# Reviewing a nanobody against adenovirus E4 34K

The starting design is a 118-residue nanobody modelled against strands and loops of E4 34K from Bottlenose dolphin adenovirus 1.

Target sequence: MNTKTKVLKPSNCVEMHLGEKSLSPIICKNSIHARTEEYVVVTKTRGFNYKFDIALVIPPGYYATVSLSSVFQRRDLVHSCDYNLFQGYIRTLQLFIHALDTVIIPRGTTICEVSLHPQK

Starting nanobody: QVQLQESGGGLVQPGGSLRLSCAASGSTSNIRIMGWYRQVPGKERELVATIFSDGYPYFADSARGRFTISRGNAKNTVYLQMNNLKPEDTAVYYCWSGRRSPGSGETWGQGTQVTVSS

Predicted starting complex, target first:
Amino acid sequence: MNTKTKVLKPSNCVEMHLGEKSLSPIICKNSIHARTEEYVVVTKTRGFNYKFDIALVIPPGYYATVSLSSVFQRRDLVHSCDYNLFQGYIRTLQLFIHALDTVIIPRGTTICEVSLHPQK
Amino acid sequence: QVQLQESGGGLVQPGGSLRLSCAASGSTSNIRIMGWYRQVPGKERELVATIFSDGYPYFADSARGRFTISRGNAKNTVYLQMNNLKPEDTAVYYCWSGRRSPGSGETWGQGTQVTVSS
């Protein structure tokens, strides 16, 4: 695989290692917002684990929260199982979602928010 | 097989309005979502707005409040009304459609140029 990883180290956000499939995340004050890297169909019948081509580095003394992005507009149909990351290196950013009815999520949709927080 | 045909692009002054139309033809029965992407040369194709078959829209941040999207009732046609246009809205606008399919459900139009300039 001839993959080049782009490293982003924004000052109040998680460090990100972006793979070839990744679309550049939107960087906010203490969070990043990842975009869907492909066309996605999510159905009602079971939960959906969306895996981004993004690795994260969580610095000592911090944790990251992974959640549905606040700008994702189909929140009437899609919910996430929010979670925290405490590990130093996270090989694959994942978002755990389920849909109350079938939803199509176009490529390039801002869907996942990763916020960095001090542990204390 | 689905074909998408855009129309309505053109040259407009800042603050002006344009209405883009996209008509789908062919095997259209399973189209679940239609919408628009745009592309500035040298940049990634950017999502602008979509509309689901139930009428629910999505808007990119740059489009919210200025653009509206609608779908024709008995026709596979989508309209993008663009108001208060800015020079940064200059791009090729591509109609896009998605259907419920385990494989690829996407279809792209050929694109229509929108230019916002004094």

Numbering is sequential along each chain and follows no antibody scheme. The binder's Arg32, Ile33, Leu47, Phe52 and Trp96 cover a largely hydrophobic patch formed by target Tyr39, Val103, Ile104 and Pro106. Alongside it, CDR2 meets the target loop carrying Gln73 and Arg74. All structures and binding outcomes here are computed, and none has been checked by measurement.

## Lysine in place of Trp96

This change is predicted to hurt binding severely. In the starting design, which is the first incumbent, this CDR3 tryptophan rests against target Tyr39 and Pro106. The variant has no reliable pose, plausibly because a flexible, charged side chain cannot replace a broad ring on that surface.

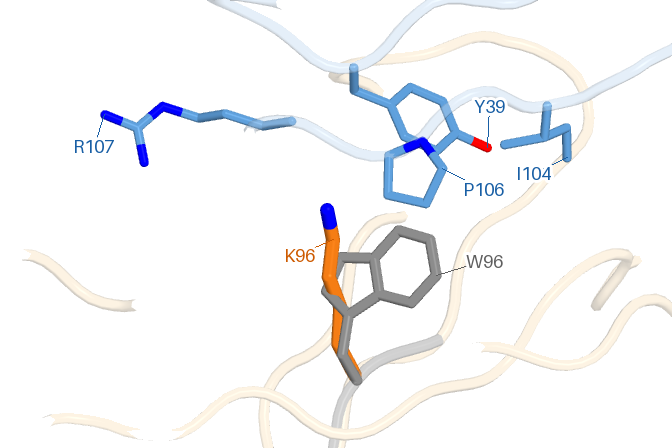
Lysine (orange) in place of Trp96 (gray), overlaid on the earlier pose, with target Tyr39 and Pro106 (blue). Only one of the repeated predictions is pictured each time, with dashes for its possible hydrogen bonds; the text follows the consensus of the predictions, so the two can differ.

## Asparagine in place of Phe52, leucine in place of Gly105

The modelled interaction loses strength against the incumbent. Phe52 in CDR2 covers target Val103 and Ile104, while Gly105 in CDR3 grazes target Tyr39. Lost hydrophobic cover may matter, but the new pose is uncertain and either change could be responsible.

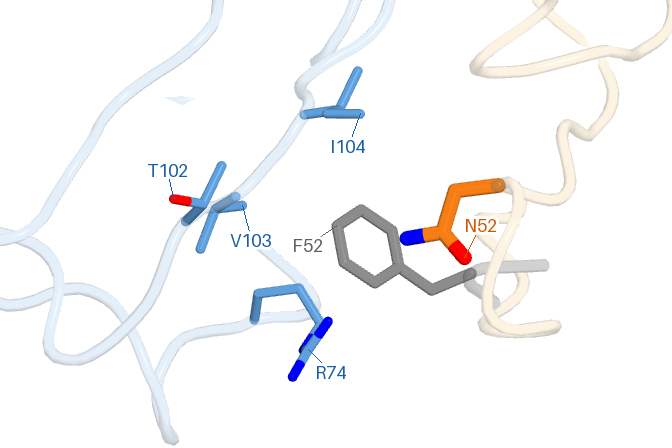
Asparagine in place of Phe52, with target Arg74, Val103 and Ile104.

## Aspartate in place of Tyr56, valine in place of Glu106

Versus the incumbent, this variant is predicted to be much the weaker binder. Tyr56 in CDR2 lies against target Gln73, Arg74 and Asp76, and Glu106 in CDR3 against target Tyr39. Repulsion from target Asp76 is conceivable, though no dependable pose shows it.

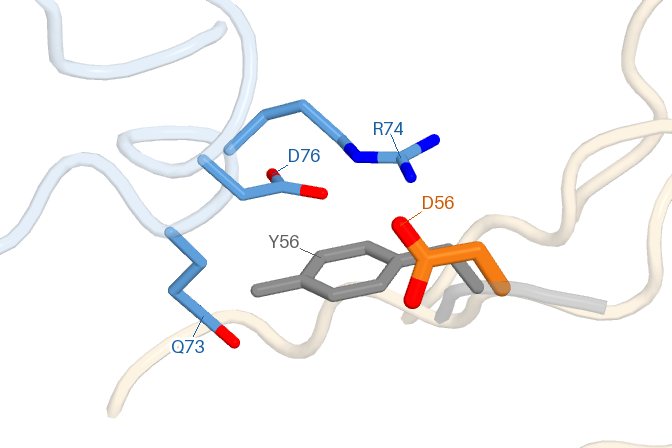
Aspartate in place of Tyr56, overlaid on the earlier pose, with target Gln73, Arg74 and Asp76.

## Leucine in place of Gly98, arginine in place of Gly105

These changes are expected to hurt binding badly. Both CDR3 glycines skim target Tyr39, and Gly98 also brushes target Ile104. The variant cannot be placed reliably, perhaps because large side chains crowd the surface or reshape the loop.

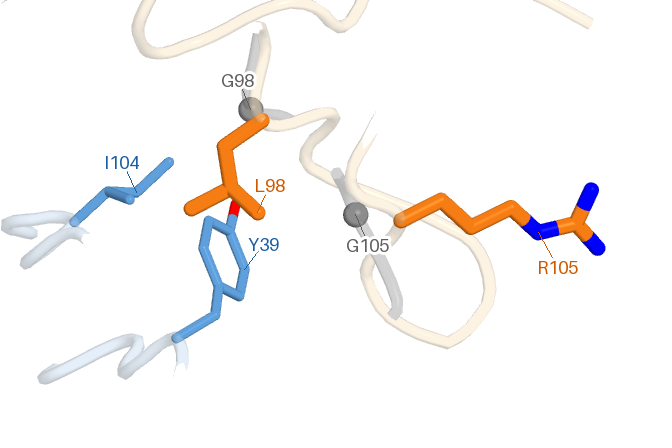
Leucine and arginine in place of Gly98 and Gly105, overlaid on the earlier pose, with target Tyr39 and Ile104.

## Leucine in place of Asp54, proline in place of Gly98

The computed interaction loses much of its strength. Leucine cannot keep the salt bridge from CDR2's Asp54 to target Arg74, and proline restricts the CDR3 backbone. Either could explain the lack of a settled pose.

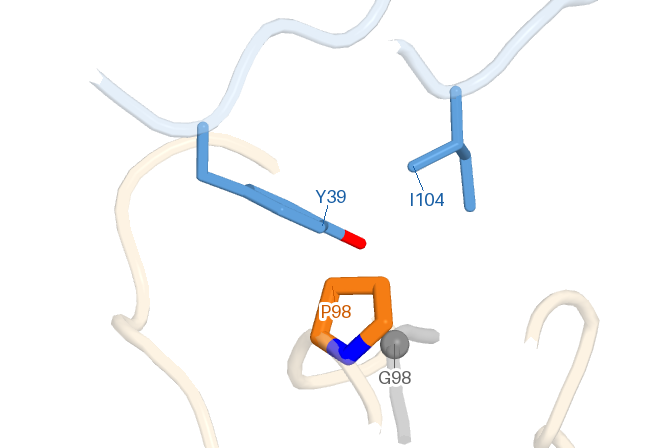
Proline in place of Gly98, overlaid on the earlier pose, with target Tyr39 and Ile104.

## Valine in place of Tyr56, phenylalanine in place of Arg100

Versus the incumbent, this variant is predicted to be the stronger binder, and both changes carry forward. In CDR3, Phe100 gives up arginine's hydrogen bond to target Thr102 but lies against both Thr102 and Ile104, plausibly extending the hydrophobic cover.

Val56 still meets target Gln73 and Arg74, without tyrosine's hydrogen bond to the Gln73 backbone or its reach to Asp76. Nearby, binder Phe52 gains contact with Gln73, binder Tyr58 gains a hydrogen bond to target Thr110, and binder Phe59 loses its backbone bond to Gln73. This comparison alone credits neither change separately.

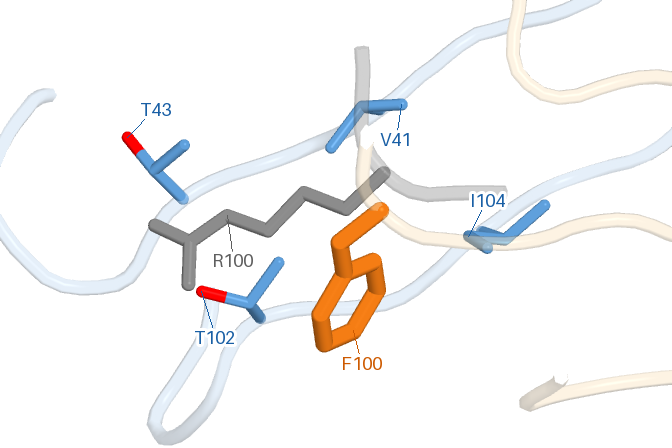
Phenylalanine in place of Arg100, with target Val41, Thr102 and Ile104.

## Valine in place of Gly98

This change is predicted to hurt binding sharply. Glycine's light contact with target Tyr39 and Ile104 gives way to an uncertain pose. Because the change comes alone, it suggests that the position needs glycine's small size or backbone freedom.

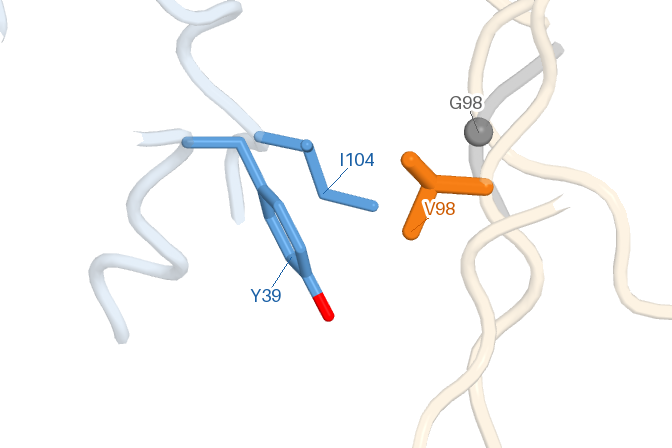
Valine in place of Gly98, with target Tyr39 and Ile104.

## Histidines in place of Asp54 and Pro57

The modelled interaction is far weaker than the incumbent's. CDR2 loses both the negative charge facing target Arg74 and a proline that scarcely meets target Gln73 but may shape the loop. No trustworthy pose emerges to separate these effects.

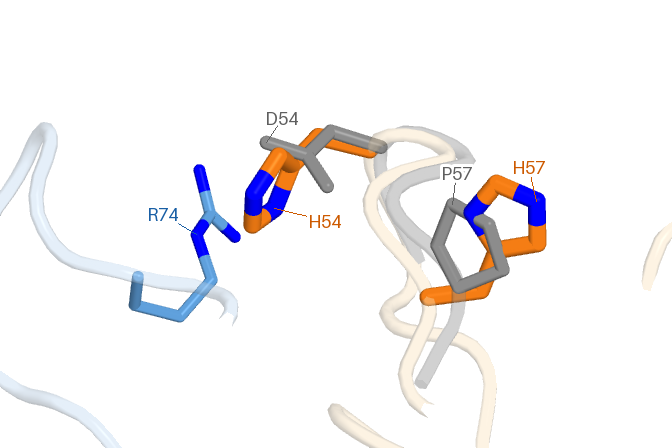
Histidines in place of Asp54 and Pro57, overlaid on the earlier pose, with target Arg74.

## Tyrosine in place of Val56

Versus the incumbent, this reversion is expected to be the weaker binder. Tyrosine recovers its bond to the target's Gln73 backbone and its contact with Asp76, but binder Phe52 loses Gln73 and binder Tyr58 loses its bond to target Thr110. With Phe100 held constant, valine is thus preferred, perhaps because it lets neighbouring residues settle better.

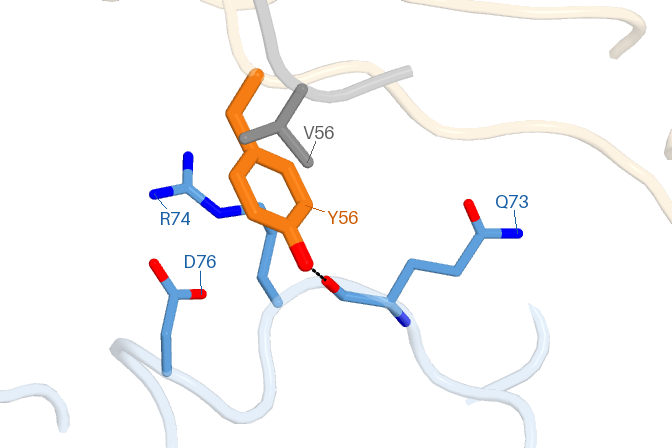
Tyrosine in place of Val56, with target Gln73, Arg74 and Asp76.

## Glutamate in place of Val56

This change is computed to hurt binding greatly. Valine sits against target Gln73 and Arg74, whereas glutamate yields no clear pose. Despite the nearby arginine, an acid may be costly to bury here or be repelled by target Asp76.

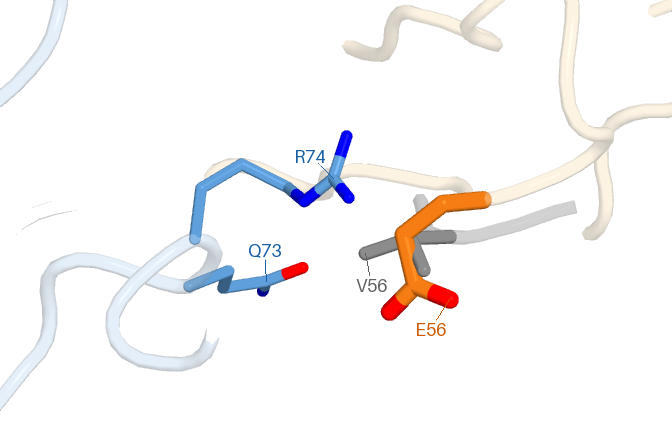
Glutamate in place of Val56, with target Gln73 and Arg74.

## Lysine in place of Gly98, phenylalanine in place of Arg99

The predicted interaction loses a great deal of strength. In the incumbent, Arg99 makes a backbone hydrogen bond to target Tyr39, while the variant's placement is unresolved. Losing Gly98 could suffice, given the valine result there, so the effect of Phe99 is unknown.

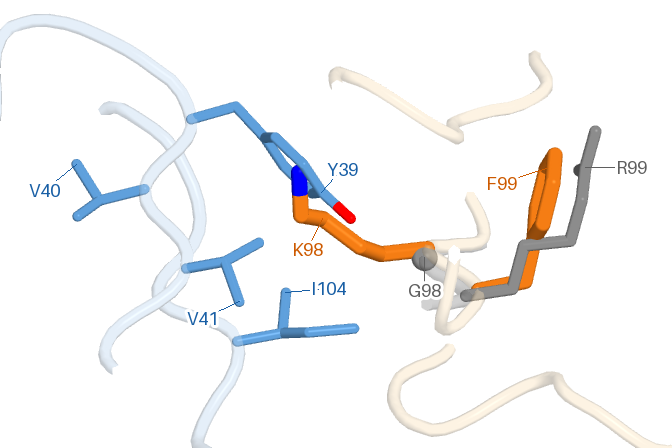
Lysine and phenylalanine in place of Gly98 and Arg99, overlaid on the earlier pose, with target Tyr39, Val41 and Ile104.

## Phenylalanine in place of Tyr58, isoleucine in place of Phe100

This variant is predicted to bind about as well as the incumbent, which stays. Phe58 in CDR2 keeps contact with target Gln73 but drops the hydrogen bonding to Thr110, and Ile100 still covers target Thr102 and Ile104. Unless the effects cancel, neither the hydroxyl at 58 nor the ring at 100 seems essential.

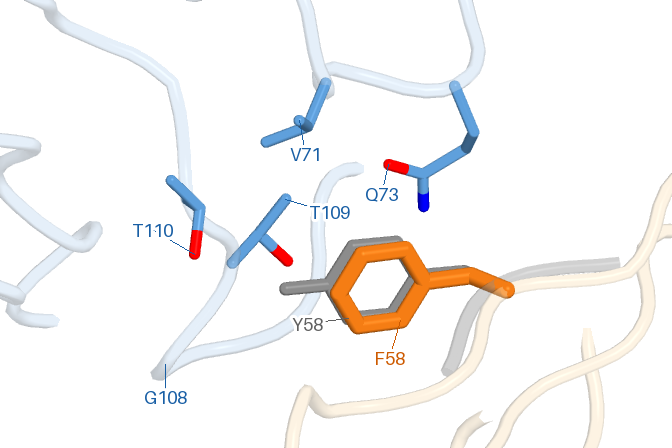
Phenylalanine in place of Tyr58, with target Gln73 and Thr110.

## Glycine in place of Glu106

This change is expected to hurt binding heavily. It removes a side chain that leans on target Tyr39 and leaves the pose in doubt. Lost packing, lost charge or a looser CDR3 could each contribute.

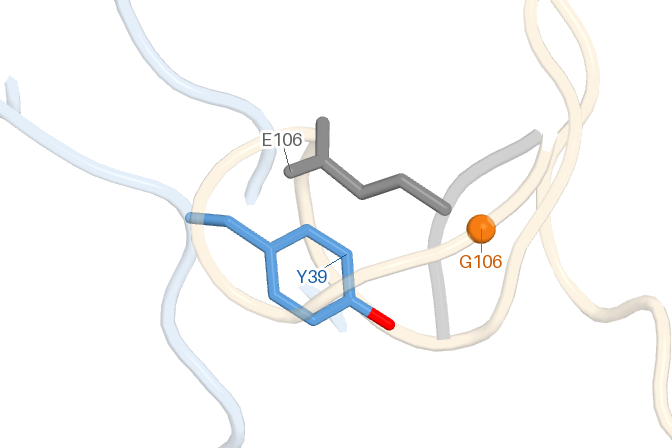
Glycine in place of Glu106, overlaid on the earlier pose, with target Tyr39.

## Proline in place of Phe52

The computed interaction loses strength against the incumbent. Phenylalanine touches target Gln73, Arg74 and Val103, whereas proline holds no lasting contact. Binder Val56 also loses Arg74, and a new contact between binder Thr50 and target Pro106 apparently fails to compensate.

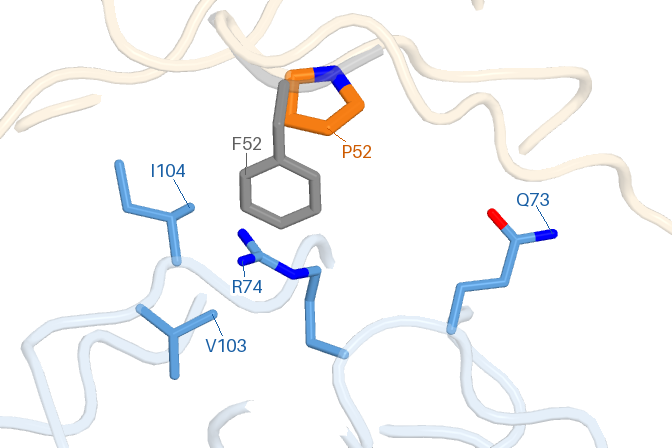
Proline in place of Phe52, with target Gln73, Arg74 and Val103.

## Glutamate in place of Val56, histidine in place of Gly105

Versus the incumbent, this variant is predicted to bind far more weakly. The replaced valine meets target Gln73 and Arg74, the glycine grazes target Tyr39, and their successors cannot be placed with confidence. Glutamate alone already does comparable harm, so histidine's part is unclear.

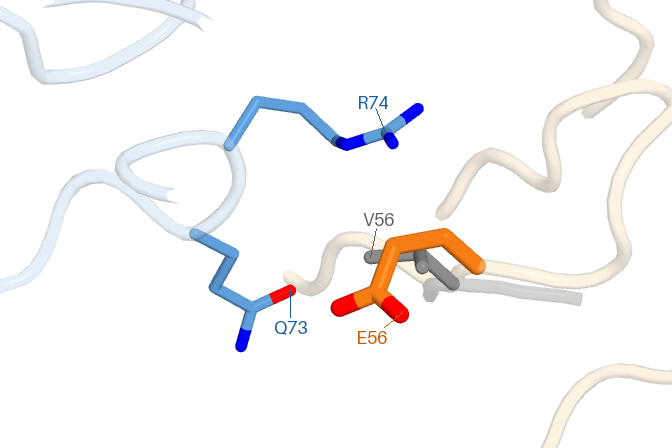
Glutamate in place of Val56, with target Gln73 and Arg74.

## Threonine in place of Tyr58

This change is predicted to help binding and carries forward. Threonine keeps contact with target Gln73 and gives up hydrogen bonding to Thr110. Binder Phe59 regains its backbone bond to Gln73 as Phe52 loses touch with that residue, and framework Glu44 now meets target Leu23 and forms a salt bridge with target Arg35. The smaller side chain may let the nanobody seat differently, with the benefit arising elsewhere.

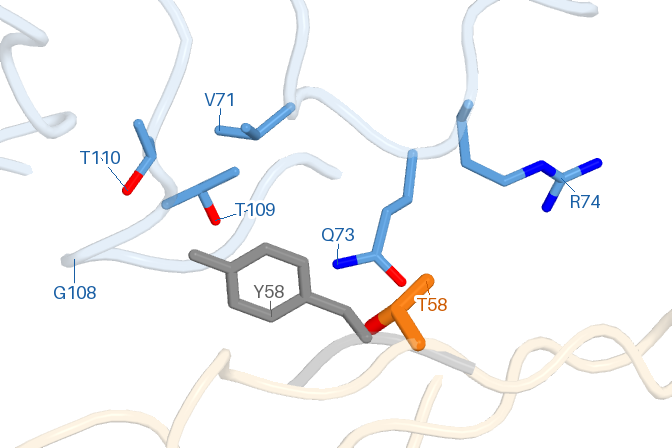
Threonine in place of Tyr58, with target Gln73, Arg74 and Thr110.

## Leucine in place of Ile33, isoleucine in place of Trp96

The modelled interaction falls far below the incumbent's in strength. Ile33 in CDR1 covers target Ile104 and Pro106, and Trp96 covers target Tyr39 and Pro106. Both replacements are hydrophobic, yet no firm pose results, suggesting that shape matters at one or both positions.

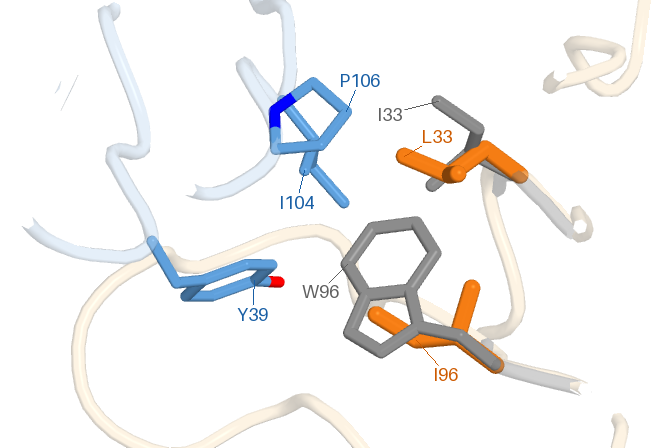
Leucine and isoleucine in place of Ile33 and Trp96, overlaid on the earlier pose, with target Tyr39, Ile104 and Pro106.

## Arginine in place of Phe59

Versus the incumbent, this variant is expected to be about an equally good binder, and it is not adopted. The CDR2 backbone bond to target Gln73 survives, as suits a contact that does not use this side chain. Binder Glu44 loses its salt bridge to target Arg35 without evident net cost.

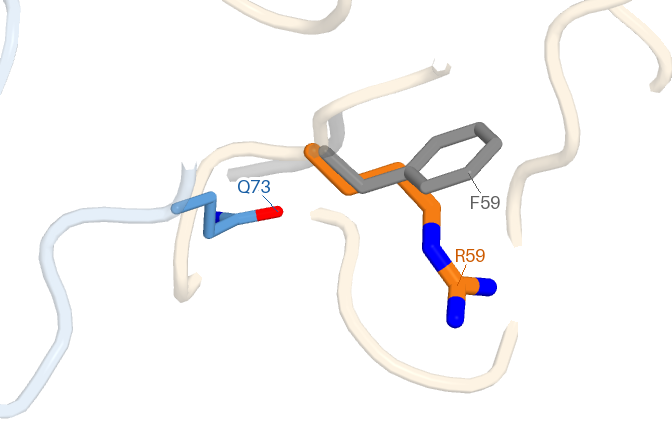
Arginine in place of Phe59, with target Gln73.

## The resulting design and what the target favors

The best design has valine in place of Tyr56, threonine in place of Tyr58 and phenylalanine in place of Arg100. It is predicted to bind far better than the start, with moderate confidence in the modelled interface.

Final nanobody: QVQLQESGGGLVQPGGSLRLSCAASGSTSNIRIMGWYRQVPGKERELVATIFSDGVPTFADSARGRFTISRGNAKNTVYLQMNNLKPEDTAVYYCWSGRFSPGSGETWGQGTQVTVSS

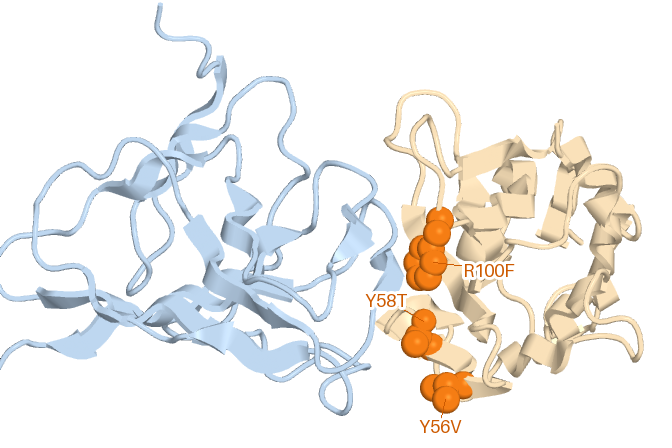
The final complex, with the target pale blue, the binder pale orange and the changed side chains as orange spheres.

The predictions favor well-fitted hydrophobic cover of target Tyr39, Val103, Ile104 and Pro106, supplied by binder Trp96, Phe52 and probably Ile33. A nonpolar residue at binder position 100 appears compatible, and Phe100 finally reaches target Val41 too, though its own benefit is never isolated. Against the target's Gln73 and Arg74 loop, compact Val56 and Thr58 are favored over tyrosines, despite the hydrogen bonds those offer. Position 59 accepts either phenylalanine or arginine.

The predictions also favor keeping binder Glu106, which meets target Tyr39 and in the final design pairs with target Arg107. Binder Asp54 opposite target Arg74 probably belongs too, although it is only changed alongside other residues. They argue against an acid at 56, against stripping the ring from 52 or 96, and against replacing Gly98, whose faint contacts understate its apparent importance.